A nanobody against a helical face of QueE

The surface that this nanobody covers on the bacterial enzyme 7-carboxy-7-deazaguanine synthase (QueE) is mostly one helix, where a leucine, a tryptophan and an alanine lie among charged and polar side chains. The end of a second helix forms one border.

Target sequence: MPIEQVDKRVSIVMDIKTPASKESDKNRFENIAFLKPSDQVKFVICDEKDYLWSKAKLDQYDLCTKVDEILFSPSFEEIEPAQLAEWILRDKLKIRMQMQLHKQIWGSVAGK

Starting nanobody: EVQLVESGGGLVQAGGSLRLSCVASGIISEDSAYAWYRQPPGNERDWVATISTRSPYYADSVKGRFTVSRDNAKNTLYLQMNSLEPEDTATYYCWDLFNDIWGQGTLVTVSS

Numbering runs sequentially along each chain, not by an antibody scheme. All structures and outcomes here come from computed predictions of the interface, not from measurements.

At the start, the binder's CDR3 sets Leu97 and Phe98 against the main helix, while its Trp95 and Asp100 meet target Lys49. Framework residues Tyr37 and Trp47 cover target Leu52, and CDR2 lies by target Lys55 and Asp59. Each variant mutates the binder and is compared with the template, the best design so far.

1. Tyr57Gly is a poorer predicted binder than the starting template. The CDR2 tyrosine rests against target Lys55, which glycine scarcely reaches. The loss of side-chain packing probably accounts for the result, although glycine may also loosen the loop.

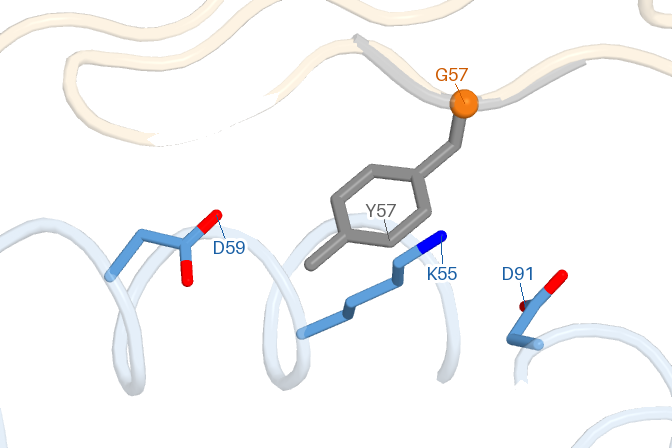
Tyr57Gly near target Lys55, Asp59 and Asp91, with the old side chain in gray, the new residue in orange and the target in blue. Throughout, dashed lines are the polar contacts of just the one model drawn; a bond that most other predictions lack is treated as absent in the text.

2. Thr53Lys/Ser55Thr is predicted to strengthen binding and becomes the template. Both original residues only graze target Asp59. Now binder Lys53 packs against it and hydrogen-bonds to it through the backbone, while Thr55 bonds to it through both backbone and side chain. Binder Ser52 also gains contact with target Ala56, and binder Tyr57 with target Asp91 and Leu93. CDR2 seems to settle more closely as a whole, but neither mutation can be credited alone.

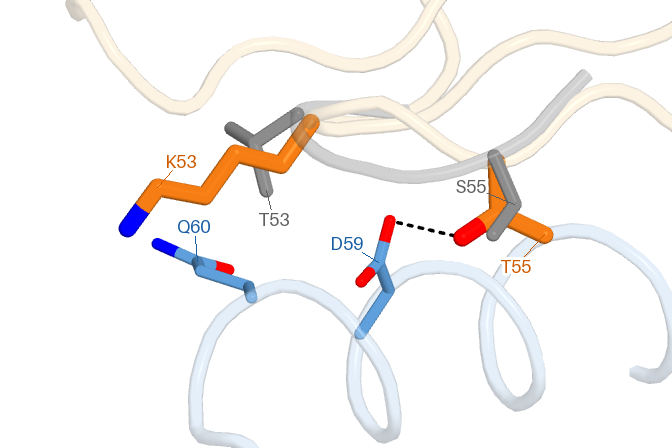
Thr53Lys/Ser55Thr beside target Asp59 and Gln60.

3. Leu97Tyr has a strongly negative predicted effect and is discarded. The CDR3 leucine makes a nonpolar contact with target Leu52. With tyrosine, the complex cannot be modelled reliably, so its contacts are unknown. A plausible reading is that the long, rigid phenol does not fit a space suited to a compact aliphatic group.

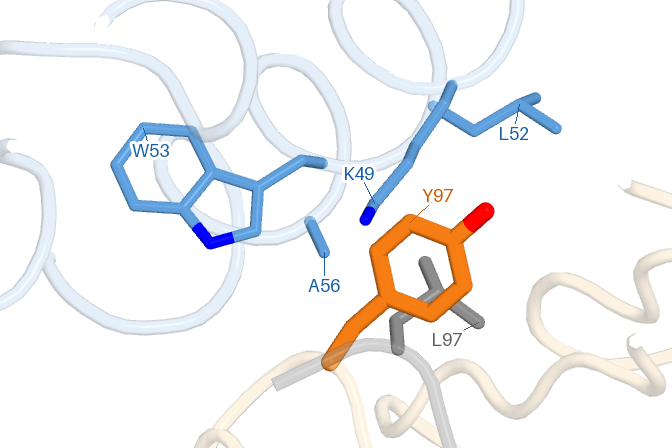
Leu97Tyr with target Lys49, Leu52, Trp53 and Ala56.

4. With Phe98Asp, predicted affinity is much lower, and the template stands. Phenylalanine lies against target Trp53, Ala56, Lys57 and Gln60. Aspartate instead forms a hydrogen bond to that tryptophan and a salt bridge to the lysine. These polar links apparently cannot replace the broad packing of a ring, perhaps because a carboxylate is costly to strip of water.

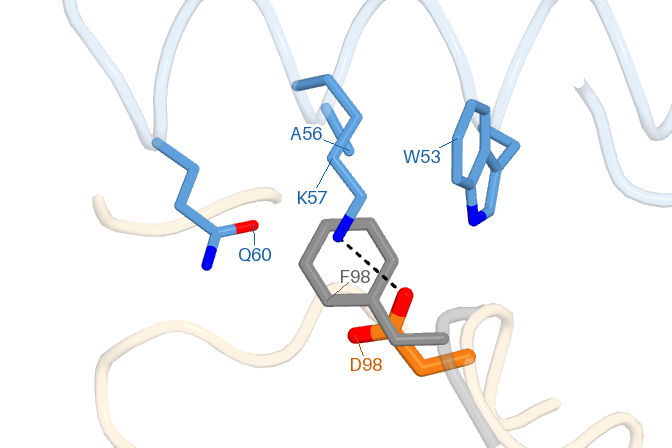
Phe98Asp among target Trp53, Ala56, Lys57 and Gln60.

5. Leu97Ile is a better predicted binder and is carried forward. Isoleucine keeps the contact with target Leu52 and adds target Trp53, and binder Trp95 now reaches target Leu52 too. Since the two isomers have the same size, the gain probably comes from shape, with a branch nearer the backbone fitting this nonpolar patch more closely.

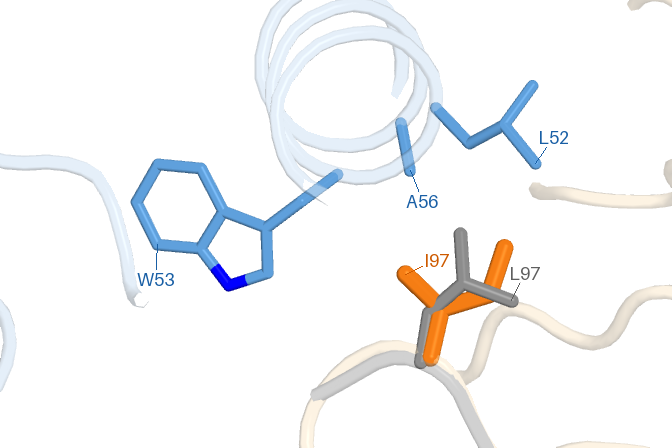
Leu97Ile facing target Leu52, Trp53 and Ala56.

6. Tyr57Thr scores about level with the template, which is retained. Tyrosine spans target Lys55, Asp91 and Leu93. Threonine hydrogen-bonds to the lysine and still touches the aspartate but loses the leucine, and binder Asp60 parts from target Arg90. The new bond may offset the reduced packing, a compensation that glycine has no side chain to offer.

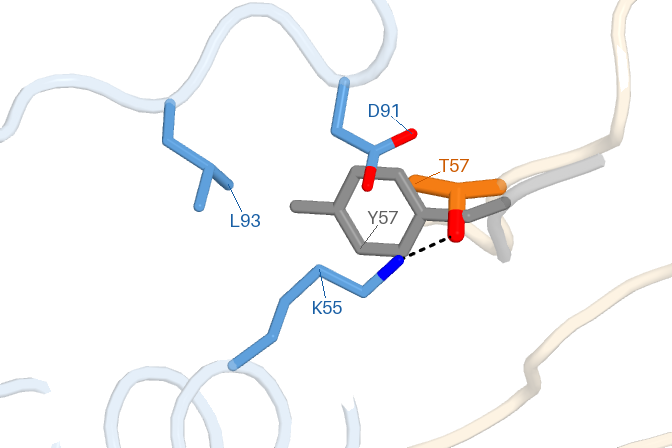
Tyr57Thr alongside target Lys55, Asp91 and Leu93.

7. Ser52Asn is predicted to weaken binding sharply, so serine stays. In the template it sits against target Ala56 and Asp59 and hydrogen-bonds to the latter. The variant yields no dependable binding arrangement. Asparagine can also form hydrogen bonds, which suggests that the difficulty is its extra bulk so close to the helix.

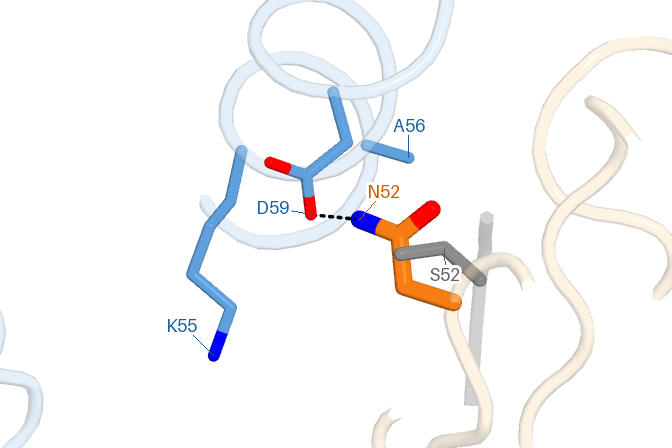
Ser52Asn next to target Lys55, Ala56 and Asp59.

8. Thr55Ser/Pro56Ile leaves predicted affinity essentially unchanged and is not adopted. In the current template, binder Thr55 only brushes target Asp59, whereas serine bonds to it through backbone and side chain. Binder position 56 makes no lasting target contact with either residue, and binder Asp31 loses its packing against target Gln60. These changes may cancel, or may each be worth little.

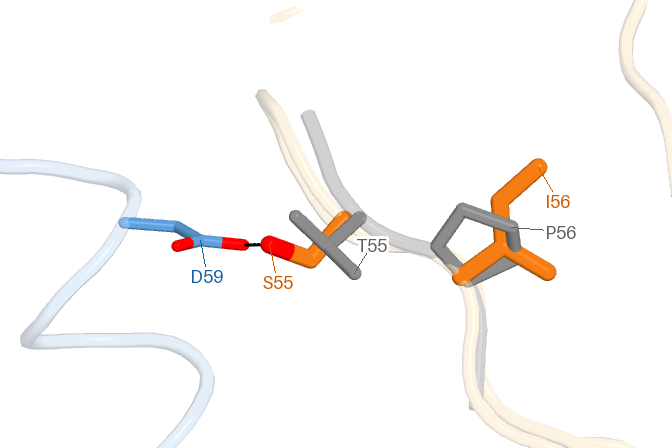
Thr55Ser/Pro56Ile near target Asp59.

9. For Thr55Ser/Tyr57Thr the predicted effect is neutral, and the template remains. Binder Thr57 again exchanges the ring's wider packing for a hydrogen bond to target Lys55 while keeping target Asp91, and binder Asp60 again leaves target Arg90. This time binder Ser55 has no consistent partner, so its bonds to target Asp59 appear dispensable.

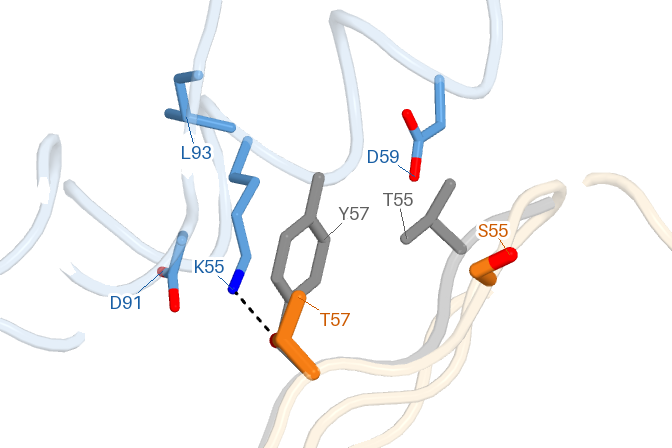
Thr55Ser/Tyr57Thr with target Lys55, Asp59, Asp91 and Leu93.

10. Lys53Tyr/Ile97Met scores below the template and is set aside. Binder Tyr53 engages target Asp59 but lacks the lysine's contact with target Gln60. Methionine touches target Leu52 but not Trp53. Binder Asp31 and Trp95 also lose their packing against target Gln60 and Leu52, respectively. The contacts gained with isoleucine are thus undone, a likely contributor that cannot be separated from the mutation at 53.

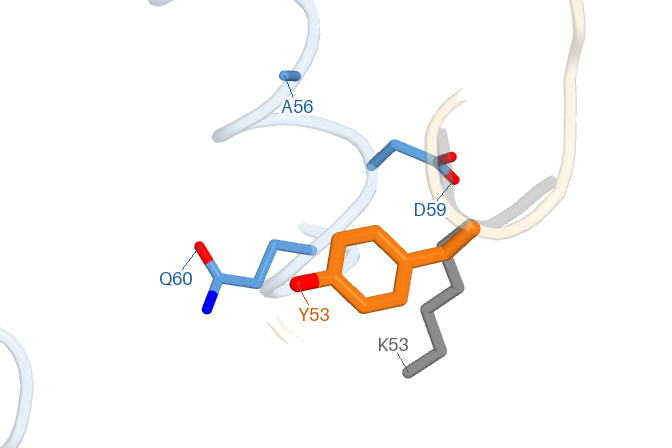
Lys53Tyr beside target Ala56, Asp59 and Gln60.

11. Thr55Tyr/Tyr57Ile is a comparable predicted binder and does not displace the template. Isoleucine retains packing against target Lys55 and Asp91, though not Leu93, and the backbone of binder Tyr55 bonds to that same lysine. Binder Lys53 gains a salt bridge to target Asp62, while binder Ile97 loses target Leu52. Position 57 seems able to manage without a ring, provided a suitable side chain maintains contact.

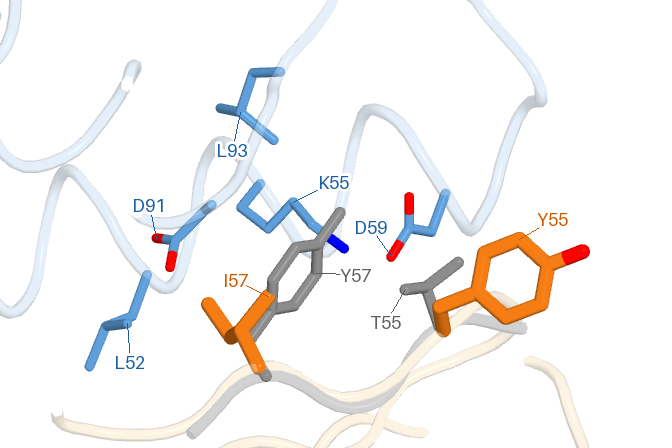
Thr55Tyr/Tyr57Ile among target Leu52, Lys55, Asp59, Asp91 and Leu93.

12. Ser29Val makes no appreciable difference to predicted binding and is not kept. Neither residue at this CDR1 position holds a contact with the target, so the added nonpolar surface presumably has nothing to cover. Binder Asp31 loses its packing against target Gln60 at no evident cost.

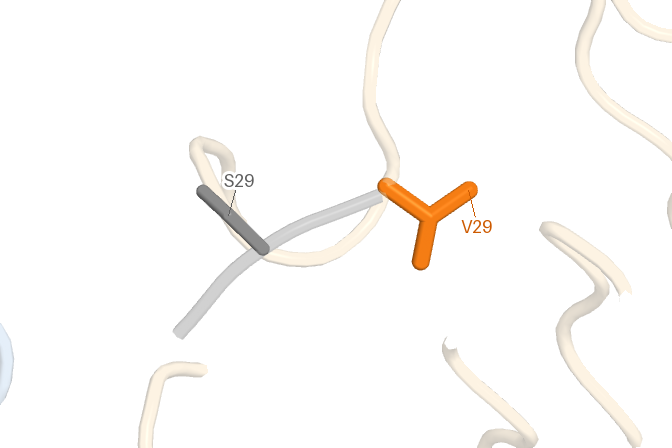
Ser29Val, with the old binder laid onto the new pose and no target residue near enough to draw.

13. Ser52Leu/Tyr58Phe is a far poorer predicted binder, leaving the template in place. No trustworthy model of the complex emerges. Binder Tyr58 only skims target Arg90 in the template, whereas Ser52 fits against target Ala56 and Asp59. Leucine adds bulk there and removes the bonding hydroxyl, making it the likelier cause, though it is not tested alone.

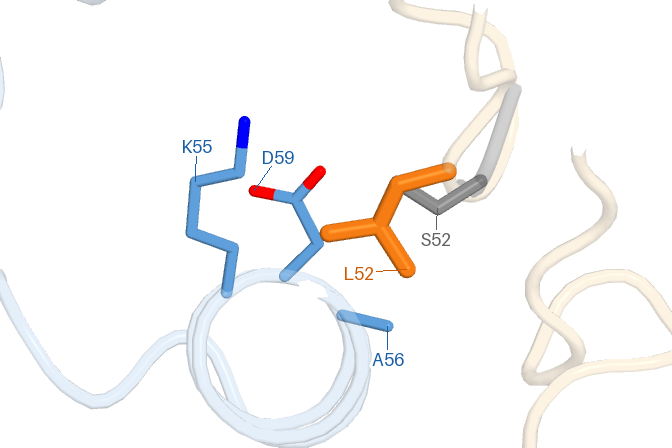
Ser52Leu laid onto the template's pose, by target Lys55, Ala56 and Asp59.

14. Ser52Arg/Phe98Val scores far below the template and is dropped. The nanobody again cannot be placed with confidence. Arginine would probably crowd the serine's site by target Ala56, and valine is unlikely to match the ring's reach from target Trp53 to Gln60. Either mutation, or both, could be responsible.

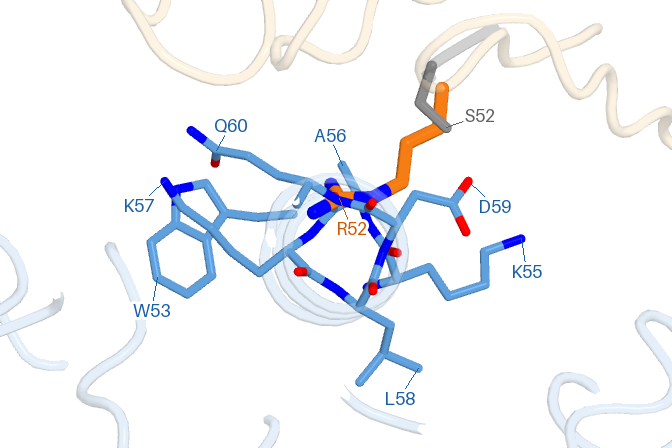
Ser52Arg laid onto the template's pose, with target Trp53 and Lys55 through Gln60.

15. Thr55Ser/Ile97Leu gives much lower predicted affinity, so neither reversion is kept. Serine, like threonine, hardly meets target Asp59. Leucine gives up target Trp53, binder Trp95 loses target Leu52, and the salt bridge from binder Asp100 to target Lys49 disappears. Binder Asp31 trades packing for a backbone hydrogen bond to target Gln60. Because Thr55Ser is tolerated in variants 8 and 9, and variant 5 isolates the advantage of isoleucine, position 97 is the more probable source of the loss.

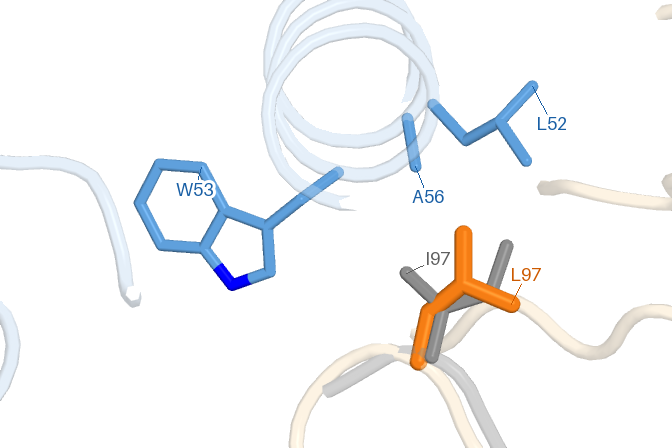
Ile97Leu facing target Leu52, Trp53 and Ala56.

16. Lys53His/Tyr57Arg is predicted to weaken binding greatly and is not taken up. Histidine makes only a glancing contact with target Asp59, where lysine packs against both Asp59 and Gln60. Arginine packs against target Lys55 and Asp91 and bonds to the aspartate's backbone, but brings its positive charge close to the lysine's. Binder Asp60 also loses target Arg90. Repulsion and lost packing may both contribute.

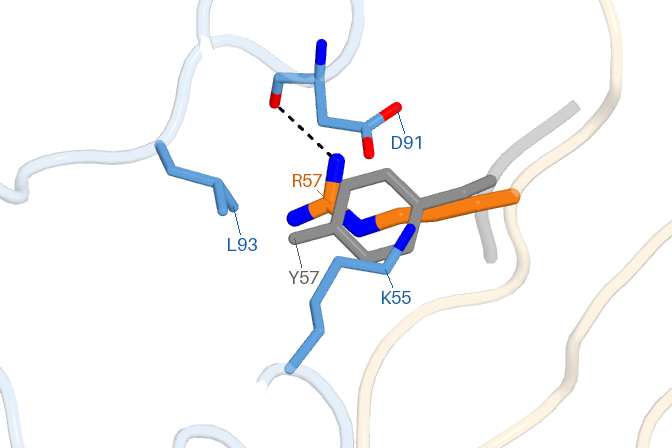
Tyr57Arg near target Lys55, Asp91 and Leu93.

The best design overall is variant 5, which carries Thr53Lys/Ser55Thr/Leu97Ile. It is a far better predicted binder than the starting nanobody, and its interface is modelled with confidence.

Final sequence: EVQLVESGGGLVQAGGSLRLSCVASGIISEDSAYAWYRQPPGNERDWVATISKRTPYYADSVKGRFTVSRDNAKNTLYLQMNSLEPEDTATYYCWDIFNDIWGQGTLVTVSS

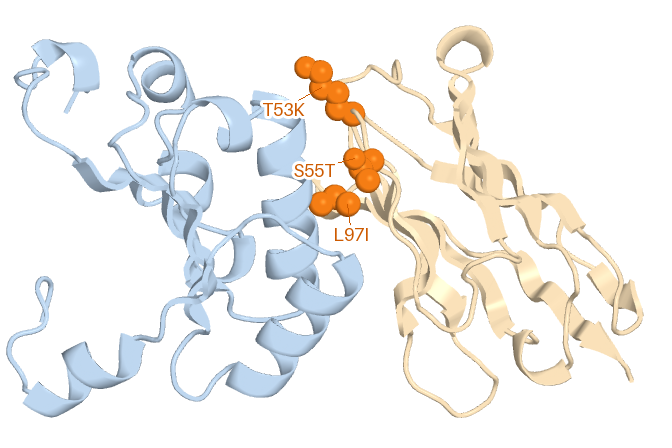
The final complex, with the target in pale blue, the binder in pale orange and the side chains of Thr53Lys/Ser55Thr/Leu97Ile as orange spheres.

On this face of QueE, the predictions favor closely fitted nonpolar packing from CDR3. Binder position 97 does best with isoleucine against target Leu52 and Trp53, and position 98 with phenylalanine across target Trp53, Ala56, Lys57 and Gln60. Binder Tyr37, Trp47 and Trp95 surround target Leu52, and salt bridges join binder Arg54 to target Asp62 and binder Asp100 to target Lys49, although no mutation tests these five residues.

In CDR2, the predictions favor a small serine at 52, bonded to target Asp59, together with the Lys53/Thr55 pair. Binder position 55 tolerates serine or tyrosine in the combinations tried, and 57 accepts tyrosine, threonine or isoleucine, all of which reach target Lys55 and Asp91. The choices to avoid are larger residues at 52, tyrosine at 97, aspartate at 98 and glycine at 57. Paired mutations also argue, less firmly, against a ring at 53, methionine at 97 and a positive charge at 57 beside target Lys55.